# Side-chain swaps in a minibinder against a ribonuclease P protein

The target is the protein component of ribonuclease P from an unclassified Parcubacteria group organism, and the binder has 67 residues.

Target: MLPTRSRLTGRTASFVAKRGRSIGGAILRIKWAPARGPLSRATVVAGLTVSKSAVVRNRLKRQCREALRPLLARISPPINLMVFITKAAIGKSFFELKSELEQLLKKARLI

Starting design: SELVEVYVAIFEEFLEEAKSYTEALRAAVELIPEAREELSPEEAAEAARIFFKKLEEFRRRHGGHHQ

Predicted complex (target, then binder):
Amino acid sequence: MLPTRSRLTGRTASFVAKRGRSIGGAILRIKWAPARGPLSRATVVAGLTVSKSAVVRNRLKRQCREALRPLLARISPPINLMVFITKAAIGKSFFELKSELEQLLKKARLI
Amino acid sequence: SELVEVYVAIFEEFLEEAKSYTEALRAAVELIPEAREELSPEEAAEAARIFFKKLEEFRRRHGGHHQ
């Protein structure tokens, strides 16, 4: 679970989604923009298109947040980050999620 | 809509921390005007519908032991 201070506001998240840089992979997509402050912040999104089951969506978000936590500390410079889970993430292991997150962040040259 | 999913995700994060229905409702009341400014009318209406659906689910979970 990401701490409260690591979360985006609605306006900042909307800006990132509309105007941020974007890179997609097989199971996730990231969008990001420079943060104004010294800390990176992140929100994980799992919409109804991923699953109609709240239990499934909540599990995926939890796994993704846990995978993201150690990577978030390695991001430089500070960014506002959104991670969009796709339905292809259903059934993937924690390590598959973390591996793709790491690959996307490296491709974006953020770690 | 991606933007609707974004606002729903932010609202869900508020719900994870809410200790009462009043706090959950306050989060919705604060986010709806923002959604109206940032999203199209159709998107804002959809976000609001989802917010109220989740508020009812929240009320049920917190009230289910009191029936």

All structures and effects on binding here are computed predictions, not measurements.

Binder helix 1 supplies most of the interface. Its V6, A9 and I10 cover target strand residues T43, V45, M82 and F84, while its E12, E16 and E17 pair with target K61, R65 and R7. Glutamates on binder helix 2 meet target R11 and K18. Each design below modifies the parent, the best design so far.

## Design 1

Introducing E2→V + E5→L + E37→D is predicted to lower binding. Binder V2 still touches target F84 but loses the salt bridge to target K31, and binder L5 only grazes the surface. Binder D37 keeps its salt bridge, so the cost probably lies in helix 1.

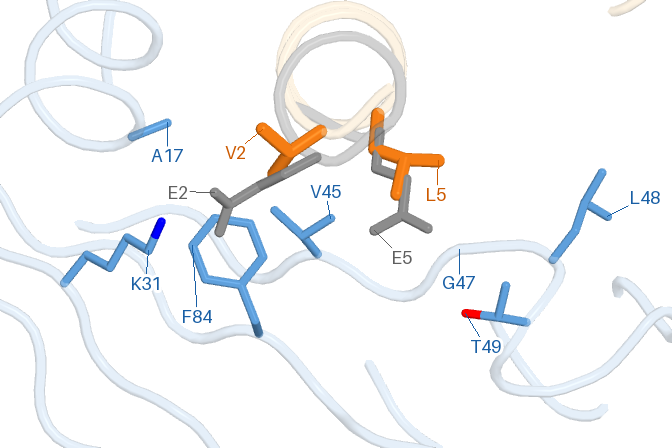
E2→V and E5→L near target K31, G47 and F84, with old side chains gray, new ones orange and target residues blue. Each close-up shows one of several predicted models, with close polar atoms joined by dashes; some don't hold up in repeat predictions, and the text doesn't count them.

## Design 2

My expectation is that E5→D + Y7→F + A9→S strengthens binding. Binder S9 stays against target V45 and adds hydrogen bonds to the target A46 backbone and, through its own backbone, to target K61. Binder D5 still meets target G47, while binder F7 gives up a hydrogen bond to target G10. The small serine hydroxyl plausibly helps, as may new salt bridges from binder E12 and E13. This becomes the parent.

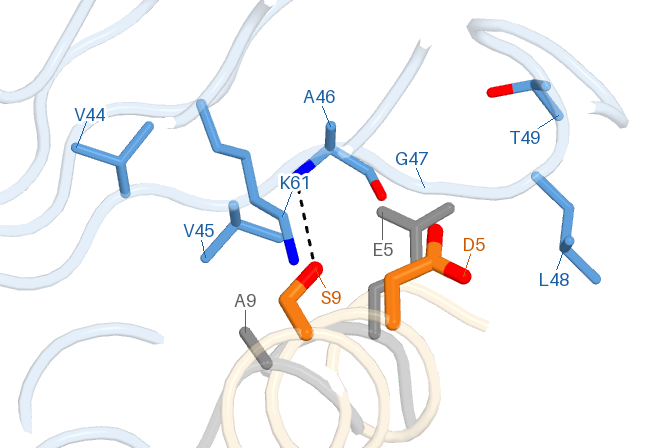
A9→S and E5→D beside target V45, A46, G47 and K61.

## Design 3

In the calculations, I10→L + E13→D improves binding. Binder L10 settles against target T43, which isoleucine only brushed. The shorter binder D13 bridges target K61 and R65 instead of R7 and R65, and binder S9 gains another hydrogen bond to target K61. Either swap could be responsible, and both carry forward.

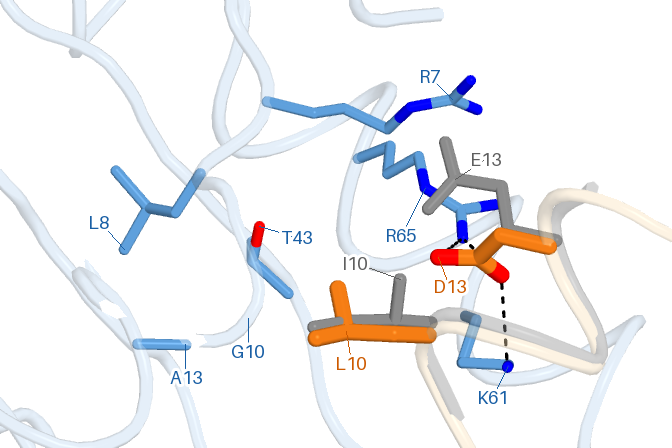
E13→D and I10→L among target R7, T43, K61 and R65.

## Design 4

Introducing F7→K + E12→A + E17→R is expected to reduce binding. Binder A12 cannot bridge target R57 and K61, and binder R17 confronts target R7 with like charge. Binder K7 finds a hydrogen bond to target S14, apparently too little compensation.

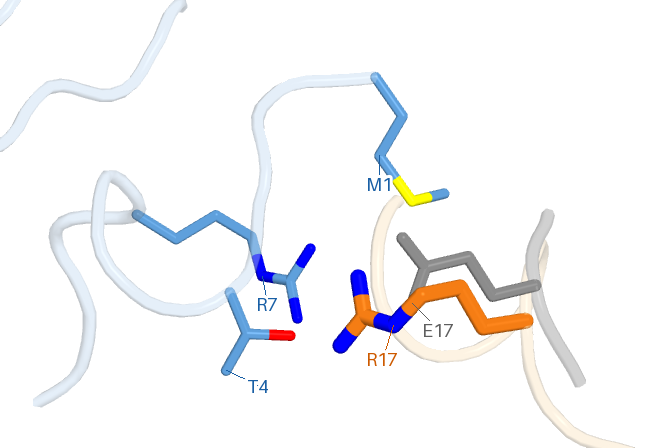
E17→R near target M1, T4 and R7.

## Design 5

I expect that L10→F + E34→Y + E38→D weakens binding greatly. Binder Y34 loses hydrogen bonds to the target G10 and R11 backbone, and binder D38 drops the salt bridge to target R11. Binder F10 touches more of the target, but its bulk may shift helix 1, since binder S9 releases target A46.

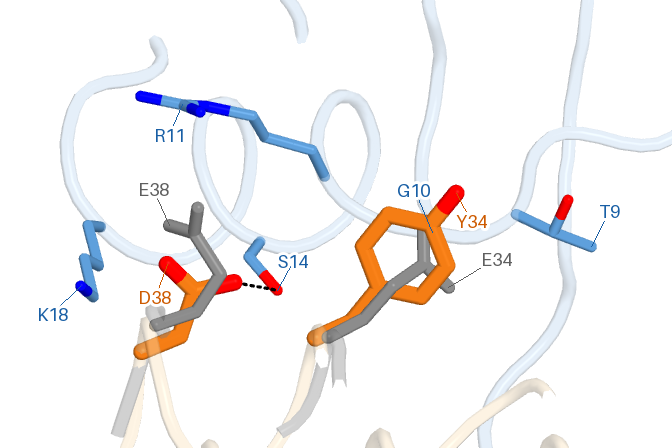
E38→D and E34→Y beside target G10, R11, S14 and K18.

## Design 6

As modelled, V6→I + F14→D + P33→R strengthens binding. Binder I6 brings an extra carbon to the same hydrophobic patch, target V45, M82 and F84. Binder D14 forms a salt bridge with target R7 as binder E17 loses its own. Binder R33 sits near the like-charged target R11, so its contacts suggest no benefit, though removing proline may steady helix 2. This is the new parent.

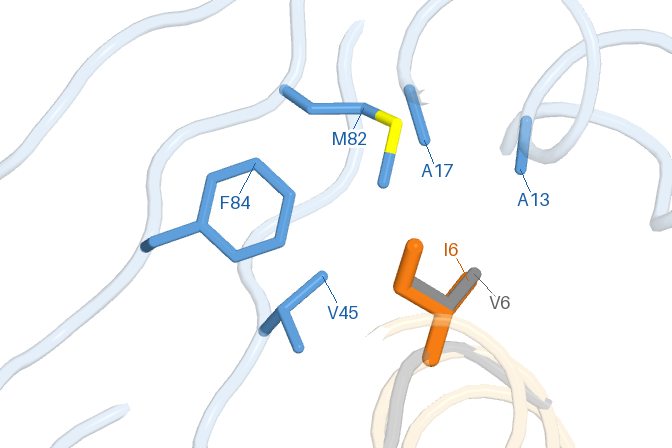
V6→I against target V45, M82 and F84.

## Design 7

Introducing V8→P + S9→N + E16→R is predicted to lower binding sharply. Binder R16 abandons target N58 and R62 and lies near the positive target R65. Binder N9 still makes hydrogen bonds, so charge repulsion and a helix-disrupting proline seem likelier causes.

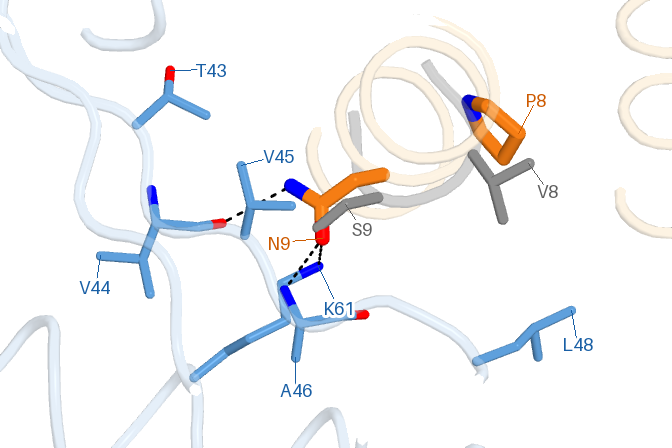
S9→N and V8→P near target V44, A46, L48 and K61.

## Design 8

My prediction is that L3→E + D5→H + E16→T weakens binding severely. In the parent, these positions contact target S14, K18, G47, N58 and R62. The variant cannot be placed reliably, so no new contacts are available to explain the drop.

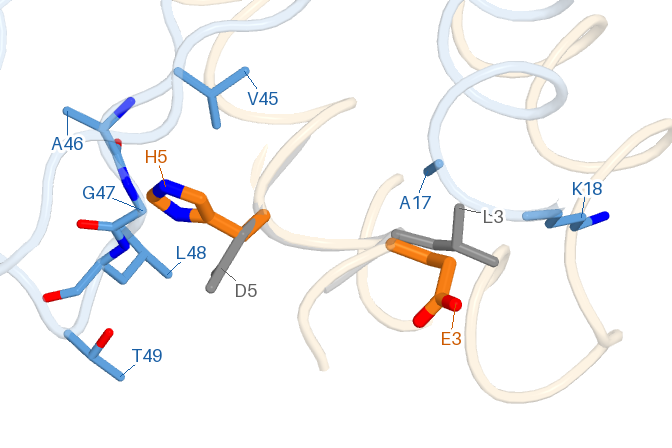
L3→E and D5→H, laid onto the parent's pose, near target K18 and G47.

## Design 9

In the calculations, E17→D + A48→S leaves binding about unchanged. Binder residue 17 trades contact with target T4 for a faint touch on target P3, and binder residue 48 has no lasting target contact either way. The parent stays.

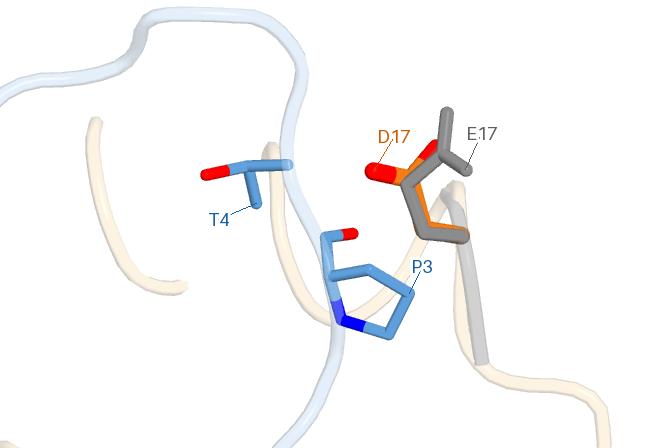
E17→D near target P3 and T4.

## Design 10

Introducing E17→Y + L31→Q + E34→H is expected to cut binding substantially. Binder Y17 leaves target T4, binder H34 loses hydrogen bonds to the target G10 and R11 backbone, and binder Q31 loses a marginal contact with target R7. A polar residue replacing leucine might also disturb the binder's own packing.

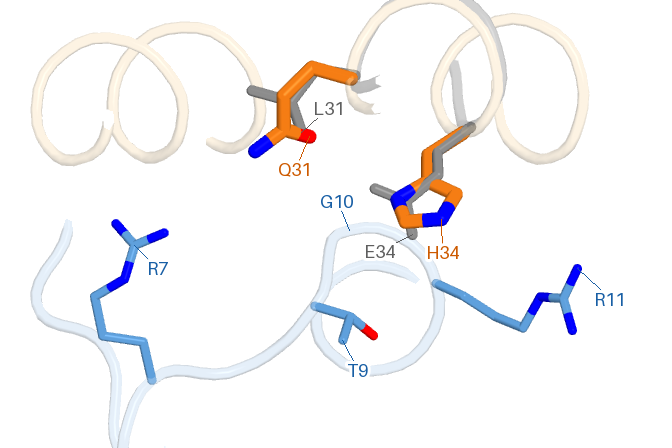
E34→H and L31→Q near target R7, G10 and R11.

## Design 11

I expect that F7→Y + E17→N + E34→A leaves binding much the same. Binder Y7 hydrogen-bonds to target G10 and S14, while binder N17 only skims target T4. Binder A34 touches target G10 and R11 without the glutamate's hydrogen bonds, suggesting those are dispensable or offset here. The swaps are not kept.

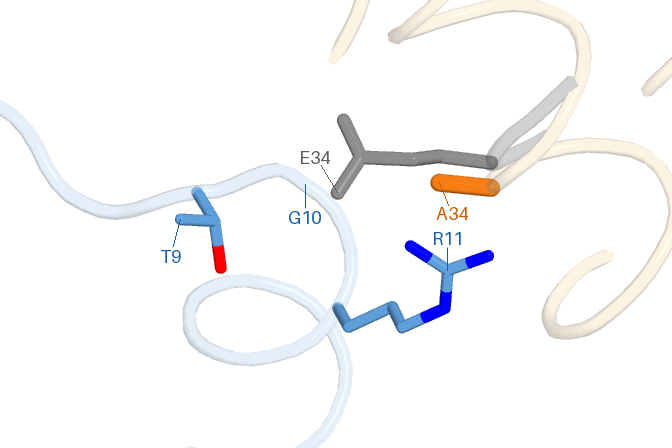
E34→A beside target T9, G10 and R11.

## Design 12

As modelled, I6→L + E16→R + E38→D weakens binding greatly. The differently branched binder L6 loses target V45 and F84, touching target A13 and M82. Binder R16 turns a salt bridge with target R62 into a like-charge encounter. Binder D38 keeps its partners, making the other swaps more suspect.

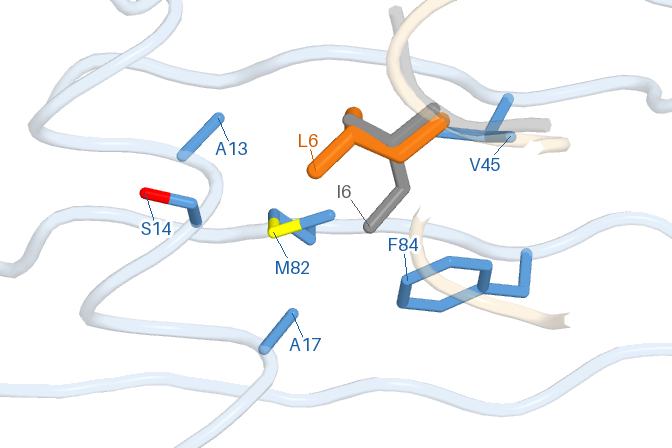
I6→L among target A13, V45, M82 and F84.

## Design 13

Introducing D5→E + E12→F + L31→P is predicted to lower binding. Binder E5 gains hydrogen bonds to target L48 and T49, but binder F12 exchanges salt bridges to target R57 and K61 for packing. That loss, or proline within binder helix 2, may outweigh the gain.

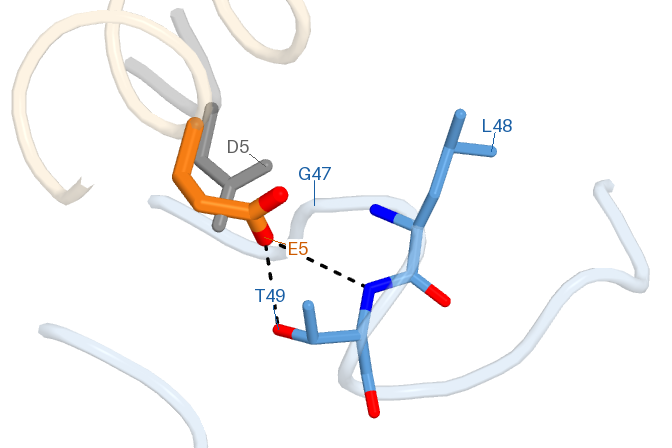
D5→E beside target G47, L48 and T49.

## Design 14

My expectation is that D5→I + S9→Y + K54→Q weakens binding sharply. Binder Y9 loses the hydrogen bonds to target A46 and K61, and binder I5 leaves target G47. Tyrosine may be too large here, since binder I6 and L10 also lose strand contacts. Removing binder K54's charge near target R57 does not rescue the design.

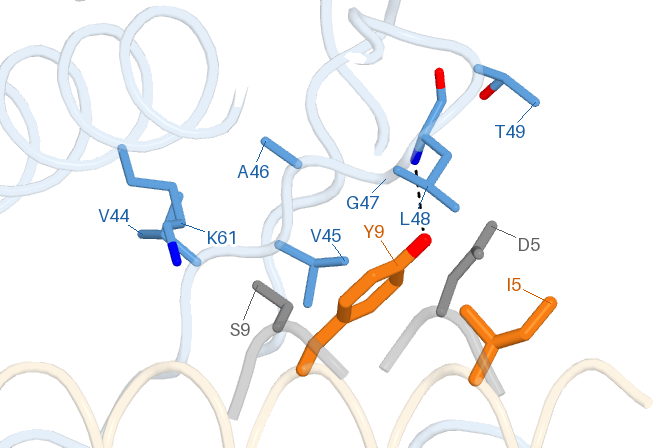
S9→Y and D5→I near target V45, A46, G47 and K61.

## Design 15

In the calculations, D14→T + E17→A reduces binding. Neither new side chain holds a contact, so the salt bridge to target R7 and the touch on target T4 disappear. Binder position 17 tolerates other swaps, which points toward the lost aspartate.

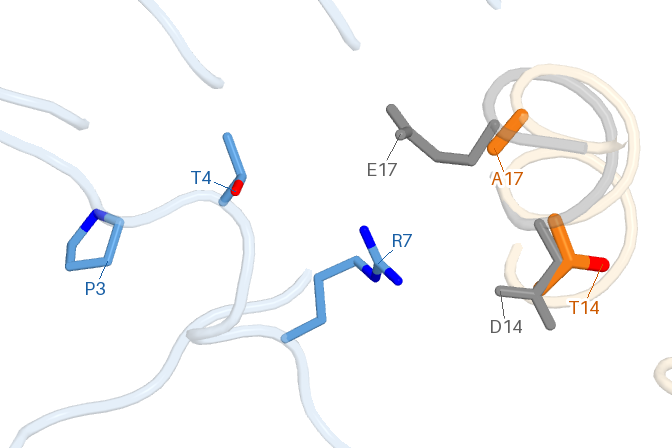
D14→T and E17→A near target T4 and R7.

## Design 16

Introducing I6→P + E16→L + E37→R is expected to lower binding greatly. Binder P6 loses target V45 and may distort helix 1. Binder L16 cannot pair with target R62, and binder R37 puts a positive charge beside target R11, formerly its salt-bridge partner.

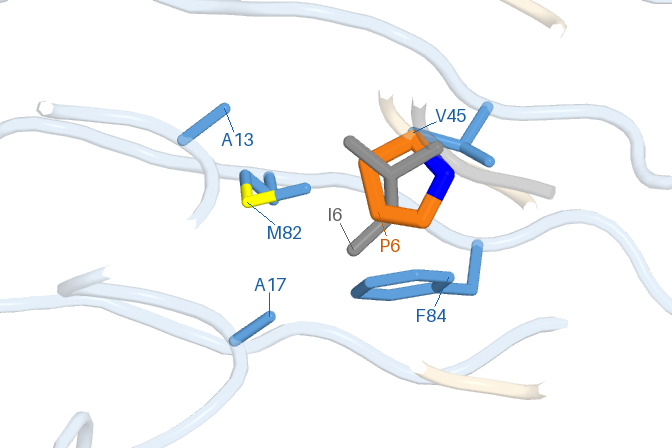
I6→P near target V45, M82 and F84.

## Design 17

I predict that D5→F + E12→R + E38→Y weakens binding severely. Binder F5 spreads over target V45, A46 and G47, but binder S9 loses hydrogen bonds nearby. Binder R12 faces target R57 with like charge, and binder Y38 replaces a salt bridge to target R11 with a hydrogen bond. The added packing apparently cannot repay these losses.

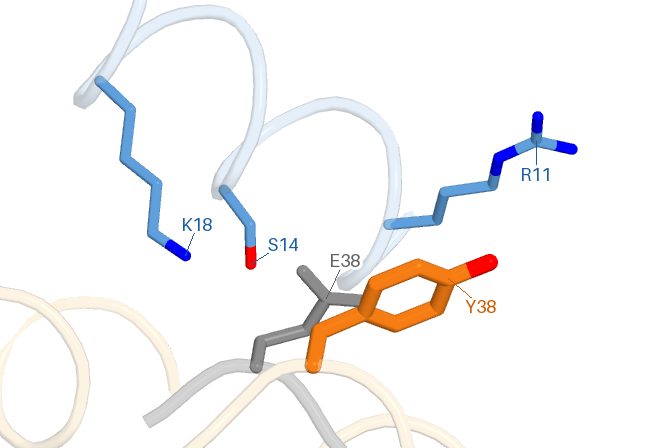
E38→Y beside target R11, S14 and K18.

## The resulting binder

Design 6 is the best overall, with predicted binding far better than the start. It carries E5→D + V6→I + Y7→F + A9→S + I10→L + E13→D + F14→D + P33→R.

Final design: SELVDIFVSLFEDDLEEAKSYTEALRAAVELIREAREELSPEEAAEAARIFFKKLEEFRRRHGGHHQ

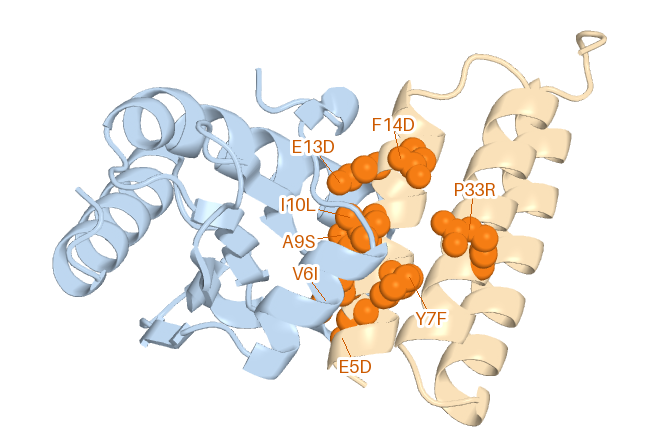
The final complex, with the target pale blue, the binder pale orange and side chains changed from the start as orange spheres.

## What this target wants

No swap is tested alone, so individual preferences are inferences. The predictions favor a helix that lays aliphatic side chains on the target's strands: binder I6 against target V45, M82 and F84, and binder L10 against target T43. Between them, they favor a small polar residue, binder S9, bonding to target A46 and K61.

Around that core, they favor acids facing the target's basic residues. Binder E12 pairs with target R57 and K61, binder D13 with target K61 and R65, binder D14 with target R7, and binder E16 with target R62. Binder E37 and E38 engage target R11. Binder positions 7, 17 and 34 appear to allow some variation.

The predictions disfavor removing or reversing the charge of those paired acids, placing aromatic rings at binder positions 9 and 10, and putting proline into the binder's helices.